The binder covered a mostly helical surface of the glutaredoxin domain of zebrafish mitochondrial glutaredoxin-related protein 5, where exposed hydrophobic side chains lay among polar ones beside a cysteine-bearing loop. All structures, and the effect of every edit, came from computational prediction rather than measurement.

Target sequence: QKNLEEMVKKDKVVVFMKGTPAQPMCGFSNAVVQILRMHGVDNYASYNVLDDQDVRQGIKTFSNWPTIPQVFFNGEFVGGCDILLQMHQSGDLVEELQKLGIRS

The starting minibinder, 88 residues long: DMSPKEEEEFARRYSELMVRILVTLYEFYSKDKANVKRLKPELEAAAGRADAEEIMKILSEIKEEGLREMLKNQAKMLLGDYAEAASQ

Folding the sequences together gives this model.
Amino acid sequence: QKNLEEMVKKDKVVVFMKGTPAQPMCGFSNAVVQILRMHGVDNYASYNVLDDQDVRQGIKTFSNWPTIPQVFFNGEFVGGCDILLQMHQSGDLVEELQKLGIRS
Amino acid sequence: DMSPKEEEEFARRYSELMVRILVTLYEFYSKDKANVKRLKPELEAAAGRADAEEIMKILSEIKEEGLREMLKNQAKMLLGDYAEAASQ
């Protein structure tokens, strides 16, 4: 709520997760990292919600989504692991990454 | 709080999501496409039964050692997430 608008716009891809991309701390956070890696997306902003409970609760209110991880494209909420996986399977993820200017 | 039927459906849907993740990664990284074709339906059937032990046994049949360990780790993390959610 305080700086969440700035945080979600910090990068073209922003991920709120348990852990870090180098060391995910839950299976769904790890899965999001792996799906992005499949598309060649290895450099993006991430926030480890285990380090900041205000961010953990705030981002859920901000996105109106109750779980972690949460993925944002260009400041807009996309979804969590299930939605990102669905987008990968449908081809929508490639299209969204192309709109951001990120090669798939 | 959940009925036995609701618990079974939750476990099944969770296992199906887990296997969707595992199969997606397996299909993408594997160079052994024949083994993928053989194991994918076995994983999907085990997910339909919410049979986590069978899922792990099937993953052990992946011959590509690095990929096998990566997918088993992914599965273990997701099973840990399930156990945590179920205890809530």
């Amino acid at each position: 709520q305080k700086n969440l608008e700035e945080m979600v716009k910090k990068d073209k891809v922003v991920v709120f997760m348990k852990g870090t991309p180098a060391q995910p701390m839950c299976g769904f956070s790890n899965a999001v990292v792996q799906i992005l890696r499949m598309h060649g997306v290895d450099n993006y902003a991430s926030y480890n919600v285990l380090d900041d409970q205000d961010v953990r609760q705030g981002i859920k209110t901000f996105s109106n989504w109750p779980t972690i991880p949460q993925v944002f494209f260009n400041g807009e909420f996309v979804g969590g692991c299930d939605i990102l996986l669905q987008m990968h399977q449908s081809g929508d993820l490639v299209e969204e990454l192309q709109k951001l200017g990120i090669r798939s | 709080d959940m009925s036995p039927k609701e618990e079974e459906e939750f476990a099944r849907r969770y296992s199906e999501l887990m296997v969707r993740i595992l199969v997606t990664l397996y299909e993408f990284y594997s160079k052994d496409k024949a083994n993928v074709k053989r194991l994918k339906p076995e994983l999907e059937a085990a997910a339909g039964r919410a049979d986590a032990e069978e899922i792990m046994k099937i993953l052990s049949e992946i011959k590509e050692e690095g990929l096998r360990e990566m997918l088993k780790n992914q599965a273990k993390m997701l099973l840990g997430d399930y156990a945590e959610a179920a205890s809530q």

The binder's first helix lay across target Phe28, Ala31, Met38 and Leu85, while its fourth met the target from Met25 to Ala31. Each candidate was built on the template, meaning the best design so far, and compared with it.

Carrying A45E/R49N/Q74L, the binder was predicted to bind like the template, which was retained. Binder Gln74 had hydrogen-bonded to target Asn30 and the Gly27 backbone. Leucine gave up those bonds but rested against Gly27, Asn30 and Ala31, so nonpolar contact may have compensated. Binder positions 45 and 49 lay off the interface.

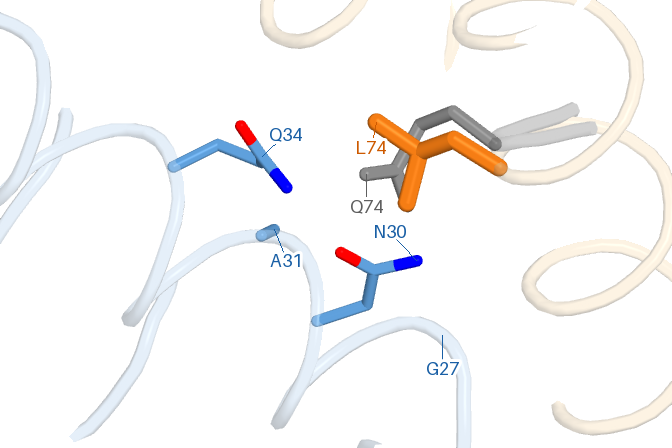
Q74L beside target Gly27, Asn30, Ala31 and Gln34, with the old side chain gray, the new one orange and target residues blue. Each close-up shows one of several predicted models, with close polar atoms joined by dashes; some don't hold up in repeat predictions, and the text doesn't count them.

Introducing Y14F/L78F/A85E lowered predicted binding, and the edits were dropped. Both phenylalanines kept their predecessors' target partners, Phe28 for position 14 and Gly27 and Phe28 for position 78, while Glu85 made no lasting contact. Despite some new contacts elsewhere, binder Arg20 lost target Leu85 and Gln89, and binder Ile21 lost target Phe28, which may explain the decline.

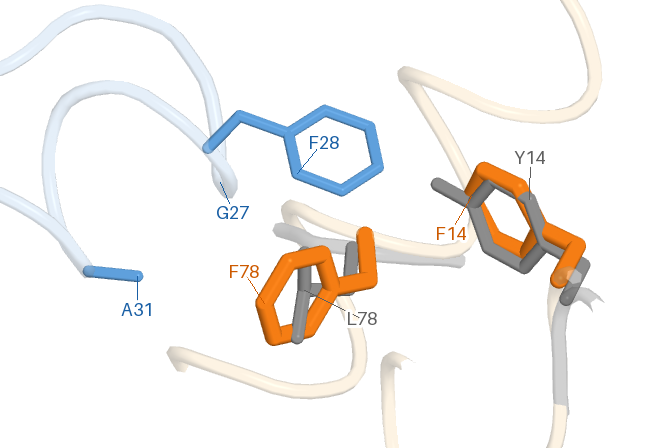
L78F and Y14F with target Gly27, Phe28 and Ala31.

F28H/A75F seemed to leave predicted affinity intact, and the template stood. At binder position 28, histidine leaned on target Met38 as phenylalanine had, suggesting that a smaller, more polar ring could serve there. Binder position 75 did not engage the target in either form.

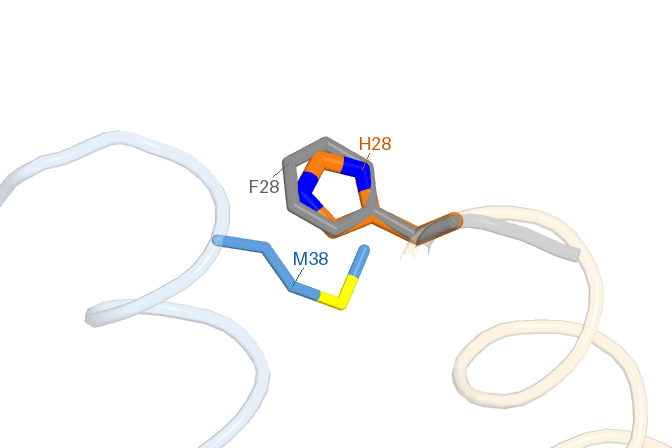
The binder's F28H edit beside target Met38.

Given Y29I/L78W, the binder was expected to bind far worse, and the candidate was set aside. Binder Tyr29 had touched target Met38, and Leu78 had fitted against target Gly27 and Phe28. The edited binder could not be placed reliably, so its contacts were unknown. Tryptophan may have been too bulky so near the target backbone, but neither edit was tested alone.

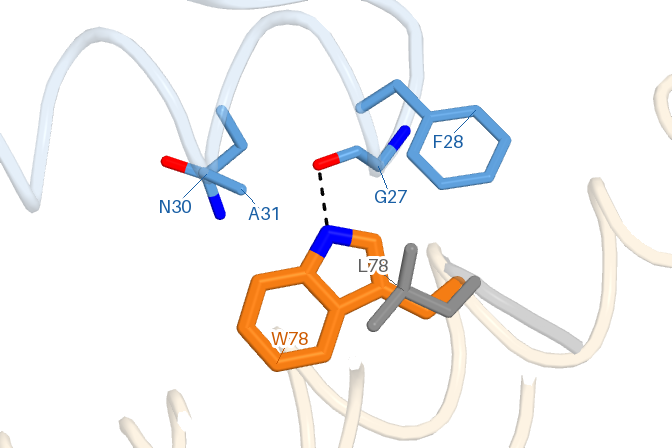
L78W with target Gly27, Phe28, Asn30 and Ala31.

M70F/Q74L seemed to help modelled binding, and this candidate became the template. Binder Met70 had made no lasting contact, whereas Phe70 lay against target Gln34. Leu74 again traded hydrogen bonds for packing at target Gly27 and Asn30. Since an earlier candidate containing Q74L had been neutral, the added ring plausibly mattered, although the two edits may have worked together.

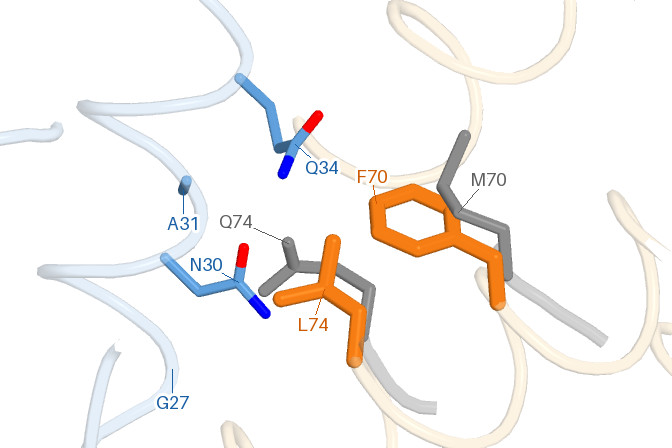
Q74L and M70F with target Gly27, Asn30, Ala31 and Gln34.

Carrying Y14F/L78F, the modelled complex appeared as stable as the template, which stayed. Both rings met target Phe28, Phe78 also met Gly27, and binder Ile21 again slipped off target Phe28. The pair was thus tolerated here, and the earlier decline could have reflected either A85E or the different template.

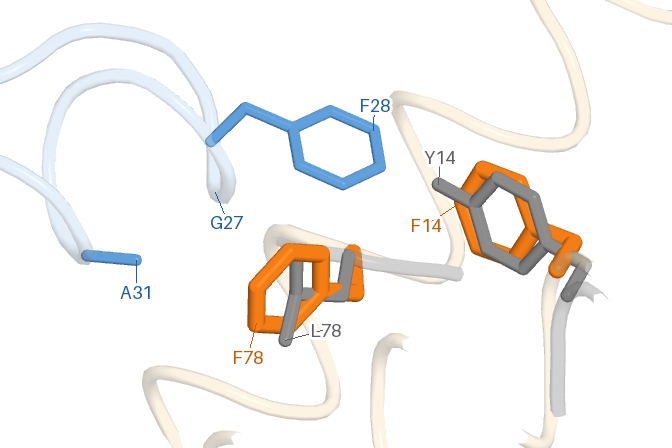
L78F and Y14F near target Gly27, Phe28 and Ala31.

With R20H/E84D, the binder was predicted to bind much as the template did, and neither edit was kept. His20 preserved arginine's contact with target Leu85 and hydrogen bond to Gln89, but not its salt bridge to Asp82. The shorter Asp84 lost the bridge that binder Glu84 made to target Lys18 in this template. Neither charge pair seemed essential, perhaps because water competes for exposed charges.

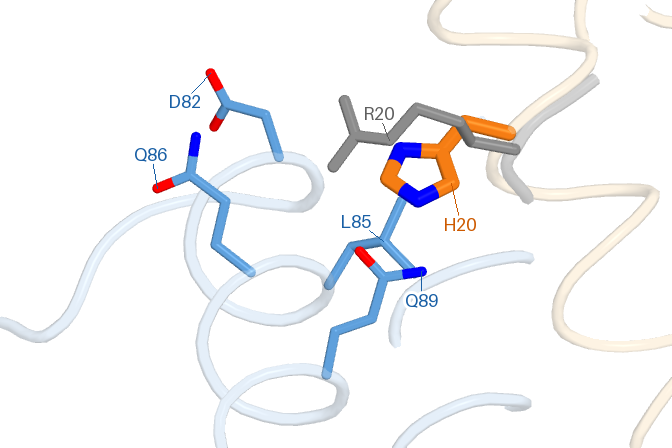
R20H with target Asp82, Leu85, Gln86 and Gln89.

Introducing K76R/M77Q/A86M raised predicted binding, and all three edits entered the template. Binder Met77 had rested on target Met25 and Cys26. Gln77 stayed against Cys26, and its amide hydrogen-bonded to target Asn30 and the Pro24 backbone. Binder positions 76 and 86 remained clear of the target, making the new bonds a tempting but unproven explanation.

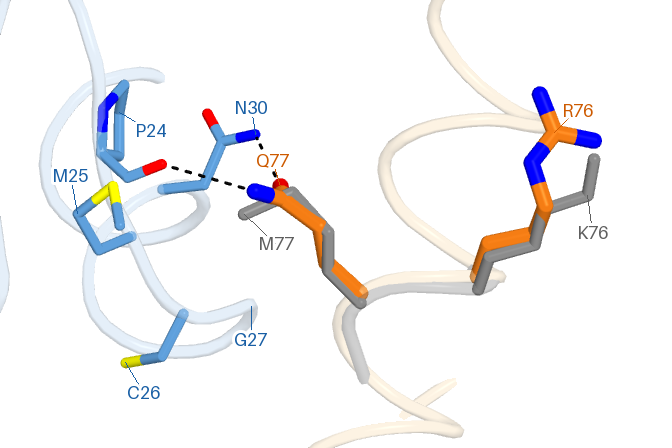
M77Q and K76R with target Pro24, Met25, Cys26 and Asn30.

E8A/L25I seemed to leave computed affinity unchanged and was not carried forward. Binder Ile25 touched target Gln34 and Met38 just as leucine had, so either branching pattern apparently fitted, and position 8 lay off the interface. Binder Tyr29 lost target Met38 and binder Asp81 lost target Cys26, at no evident cost.

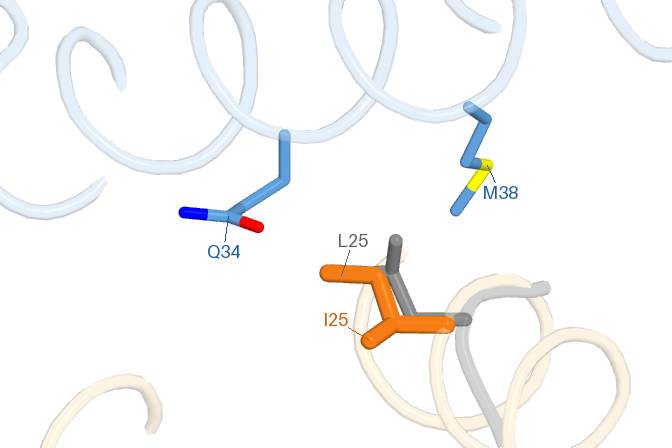
L25I beside target Gln34 and Met38.

Given Y14F/L25I/P41A, the binder was expected to bind slightly better, and it became the template. Binder Phe14 met target Phe28 without needing tyrosine's hydroxyl, Ile25 kept target Gln34 and Met38, and position 41 in the second helix stayed out of contact. The contacts did not explain this small gain.

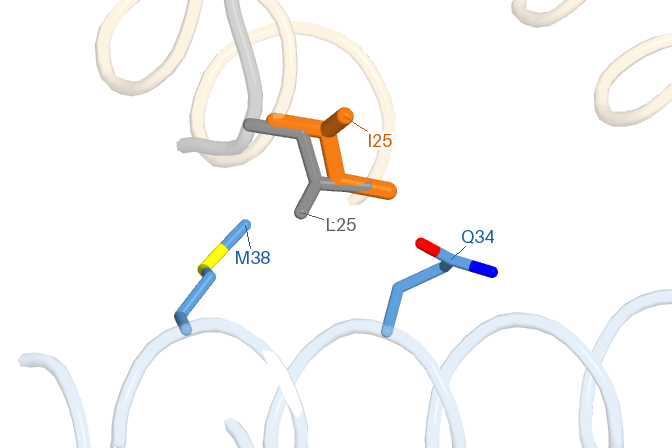
L25I with target Gln34 and Met38.

S15A/Q77M seemed not to matter for predicted binding, so the template kept Ser15 and Gln77. Position 15 had no target partner. The restored methionine exchanged the hydrogen bonds to target Pro24 and Asn30 for its former packing against Met25 and Cys26. This weakened the case that glutamine alone had produced the earlier gain.

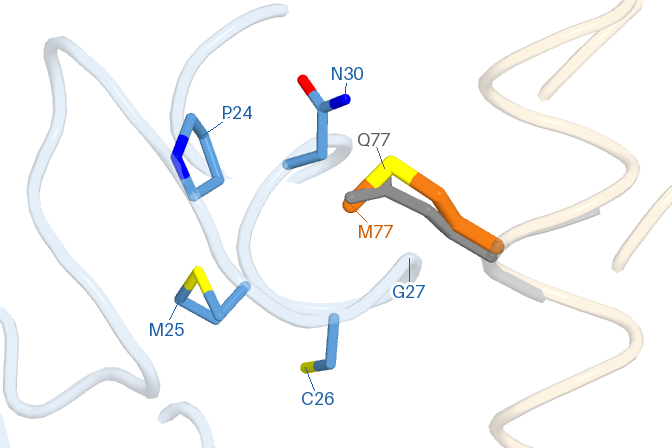
Q77M with target Pro24, Met25, Cys26 and Asn30.

Carrying I21L/F70L/Q77L, the modelled complex appeared less stable than the template, and the edits were discarded. Binder Leu21 kept target Phe28, Ala31 and Cys81 and added Leu85. Leu70 still reached target Gln34, while Leu77 touched target Cys26 and Asn30 without glutamine's hydrogen bonds. Binder Leu17, Arg20 and Glu84 lost their respective links to target Asp82, Gln89 and Lys18, suggesting a shifted fit that could not be assigned to one edit.

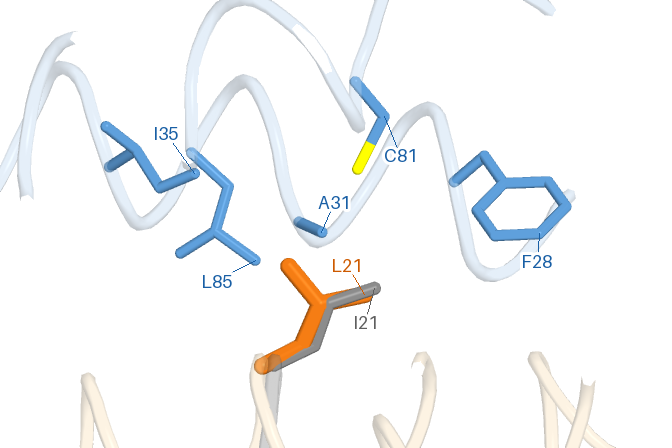
I21L among target Phe28, Ala31, Ile35, Cys81 and Leu85.

With I21F/T24Q/D81V, the binder was predicted to bind far worse than the template, which was kept. No dependable arrangement of the complex emerged. Binder Ile21 had sat among target Phe28, Ala31 and Cys81, and Thr24 against target Met38 and Leu85 with a hydrogen bond to Gln89, so larger residues may have crowded both sites. Valine also could not replace binder Asp81's hydrogen bonds to the target backbone at Gly27 and Phe28. Any of these could have contributed.

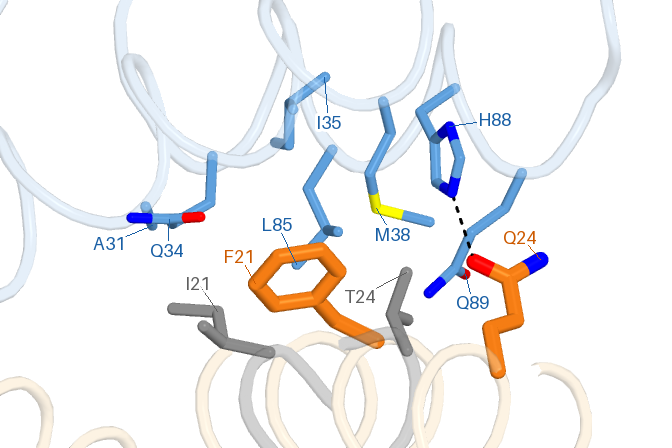
I21F and T24Q with target Ala31, Met38, Leu85 and Gln89.

Introducing D1S/F14H/G66E left predicted binding intact and the template unchanged. Binder His14 only grazed target Phe28, where phenylalanine had made full contact, suggesting that close packing from this position was dispensable. Binder positions 1 and 66 had no lasting target partners.

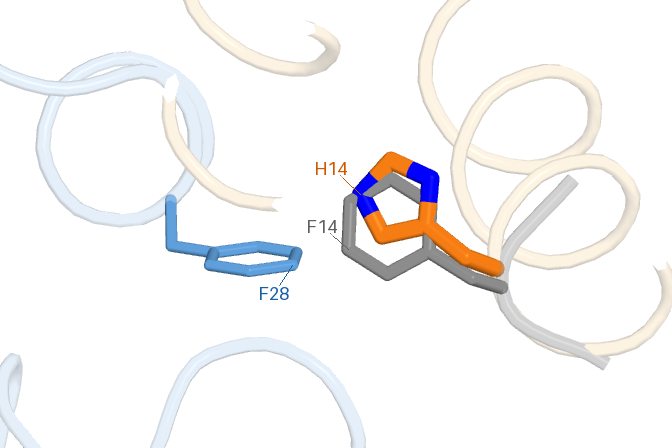
F14H beside target Phe28.

The best design overall carried Y14F/L25I/P41A/M70F/Q74L/K76R/M77Q/A86M and was predicted to bind far better than the start, with a confidently modelled interface.

Its sequence: DMSPKEEEEFARRFSELMVRILVTIYEFYSKDKANVKRLKAELEAAAGRADAEEIMKILSEIKEEGLREFLKNLARQLLGDYAEAMSQ

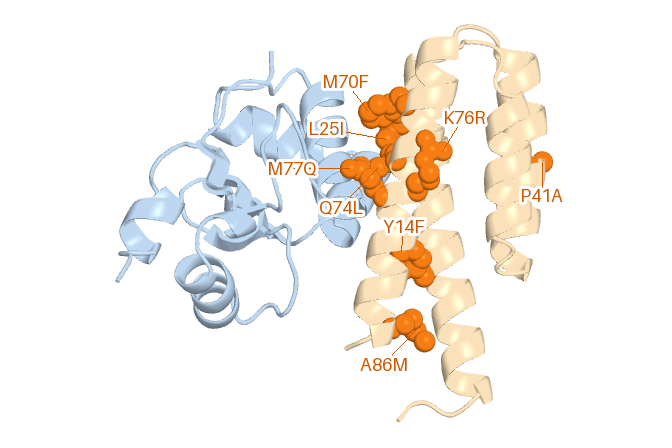
The whole final complex, with the target pale blue, the binder pale orange and side chains that differ from the start as orange spheres.

The predictions favored a binder that covered target Phe28 with medium-sized hydrophobic residues, Leu17, Ile21 and Leu78, and met target Met38 with a compact Thr24, leucine or isoleucine at 25 and a ring at 28. On the binder's fourth helix, they favored Phe70 together with Leu74 along target Gln34, Asn30 and Gly27, and glutamine or methionine at 77 beside the target loop, with Asp81 retained to hydrogen-bond to the target backbone. Binder position 14 accepted several rings, and the salt bridges from 20 and 84 appeared optional.

The predictions disfavored leucine at 21, 70 and 77 together, as well as Y14F/L78F combined with A85E. They weighed most heavily against combinations that added bulk at closely fitted sites: Trp78 with Ile29, or Phe21 and Gln24 with the loss of Asp81.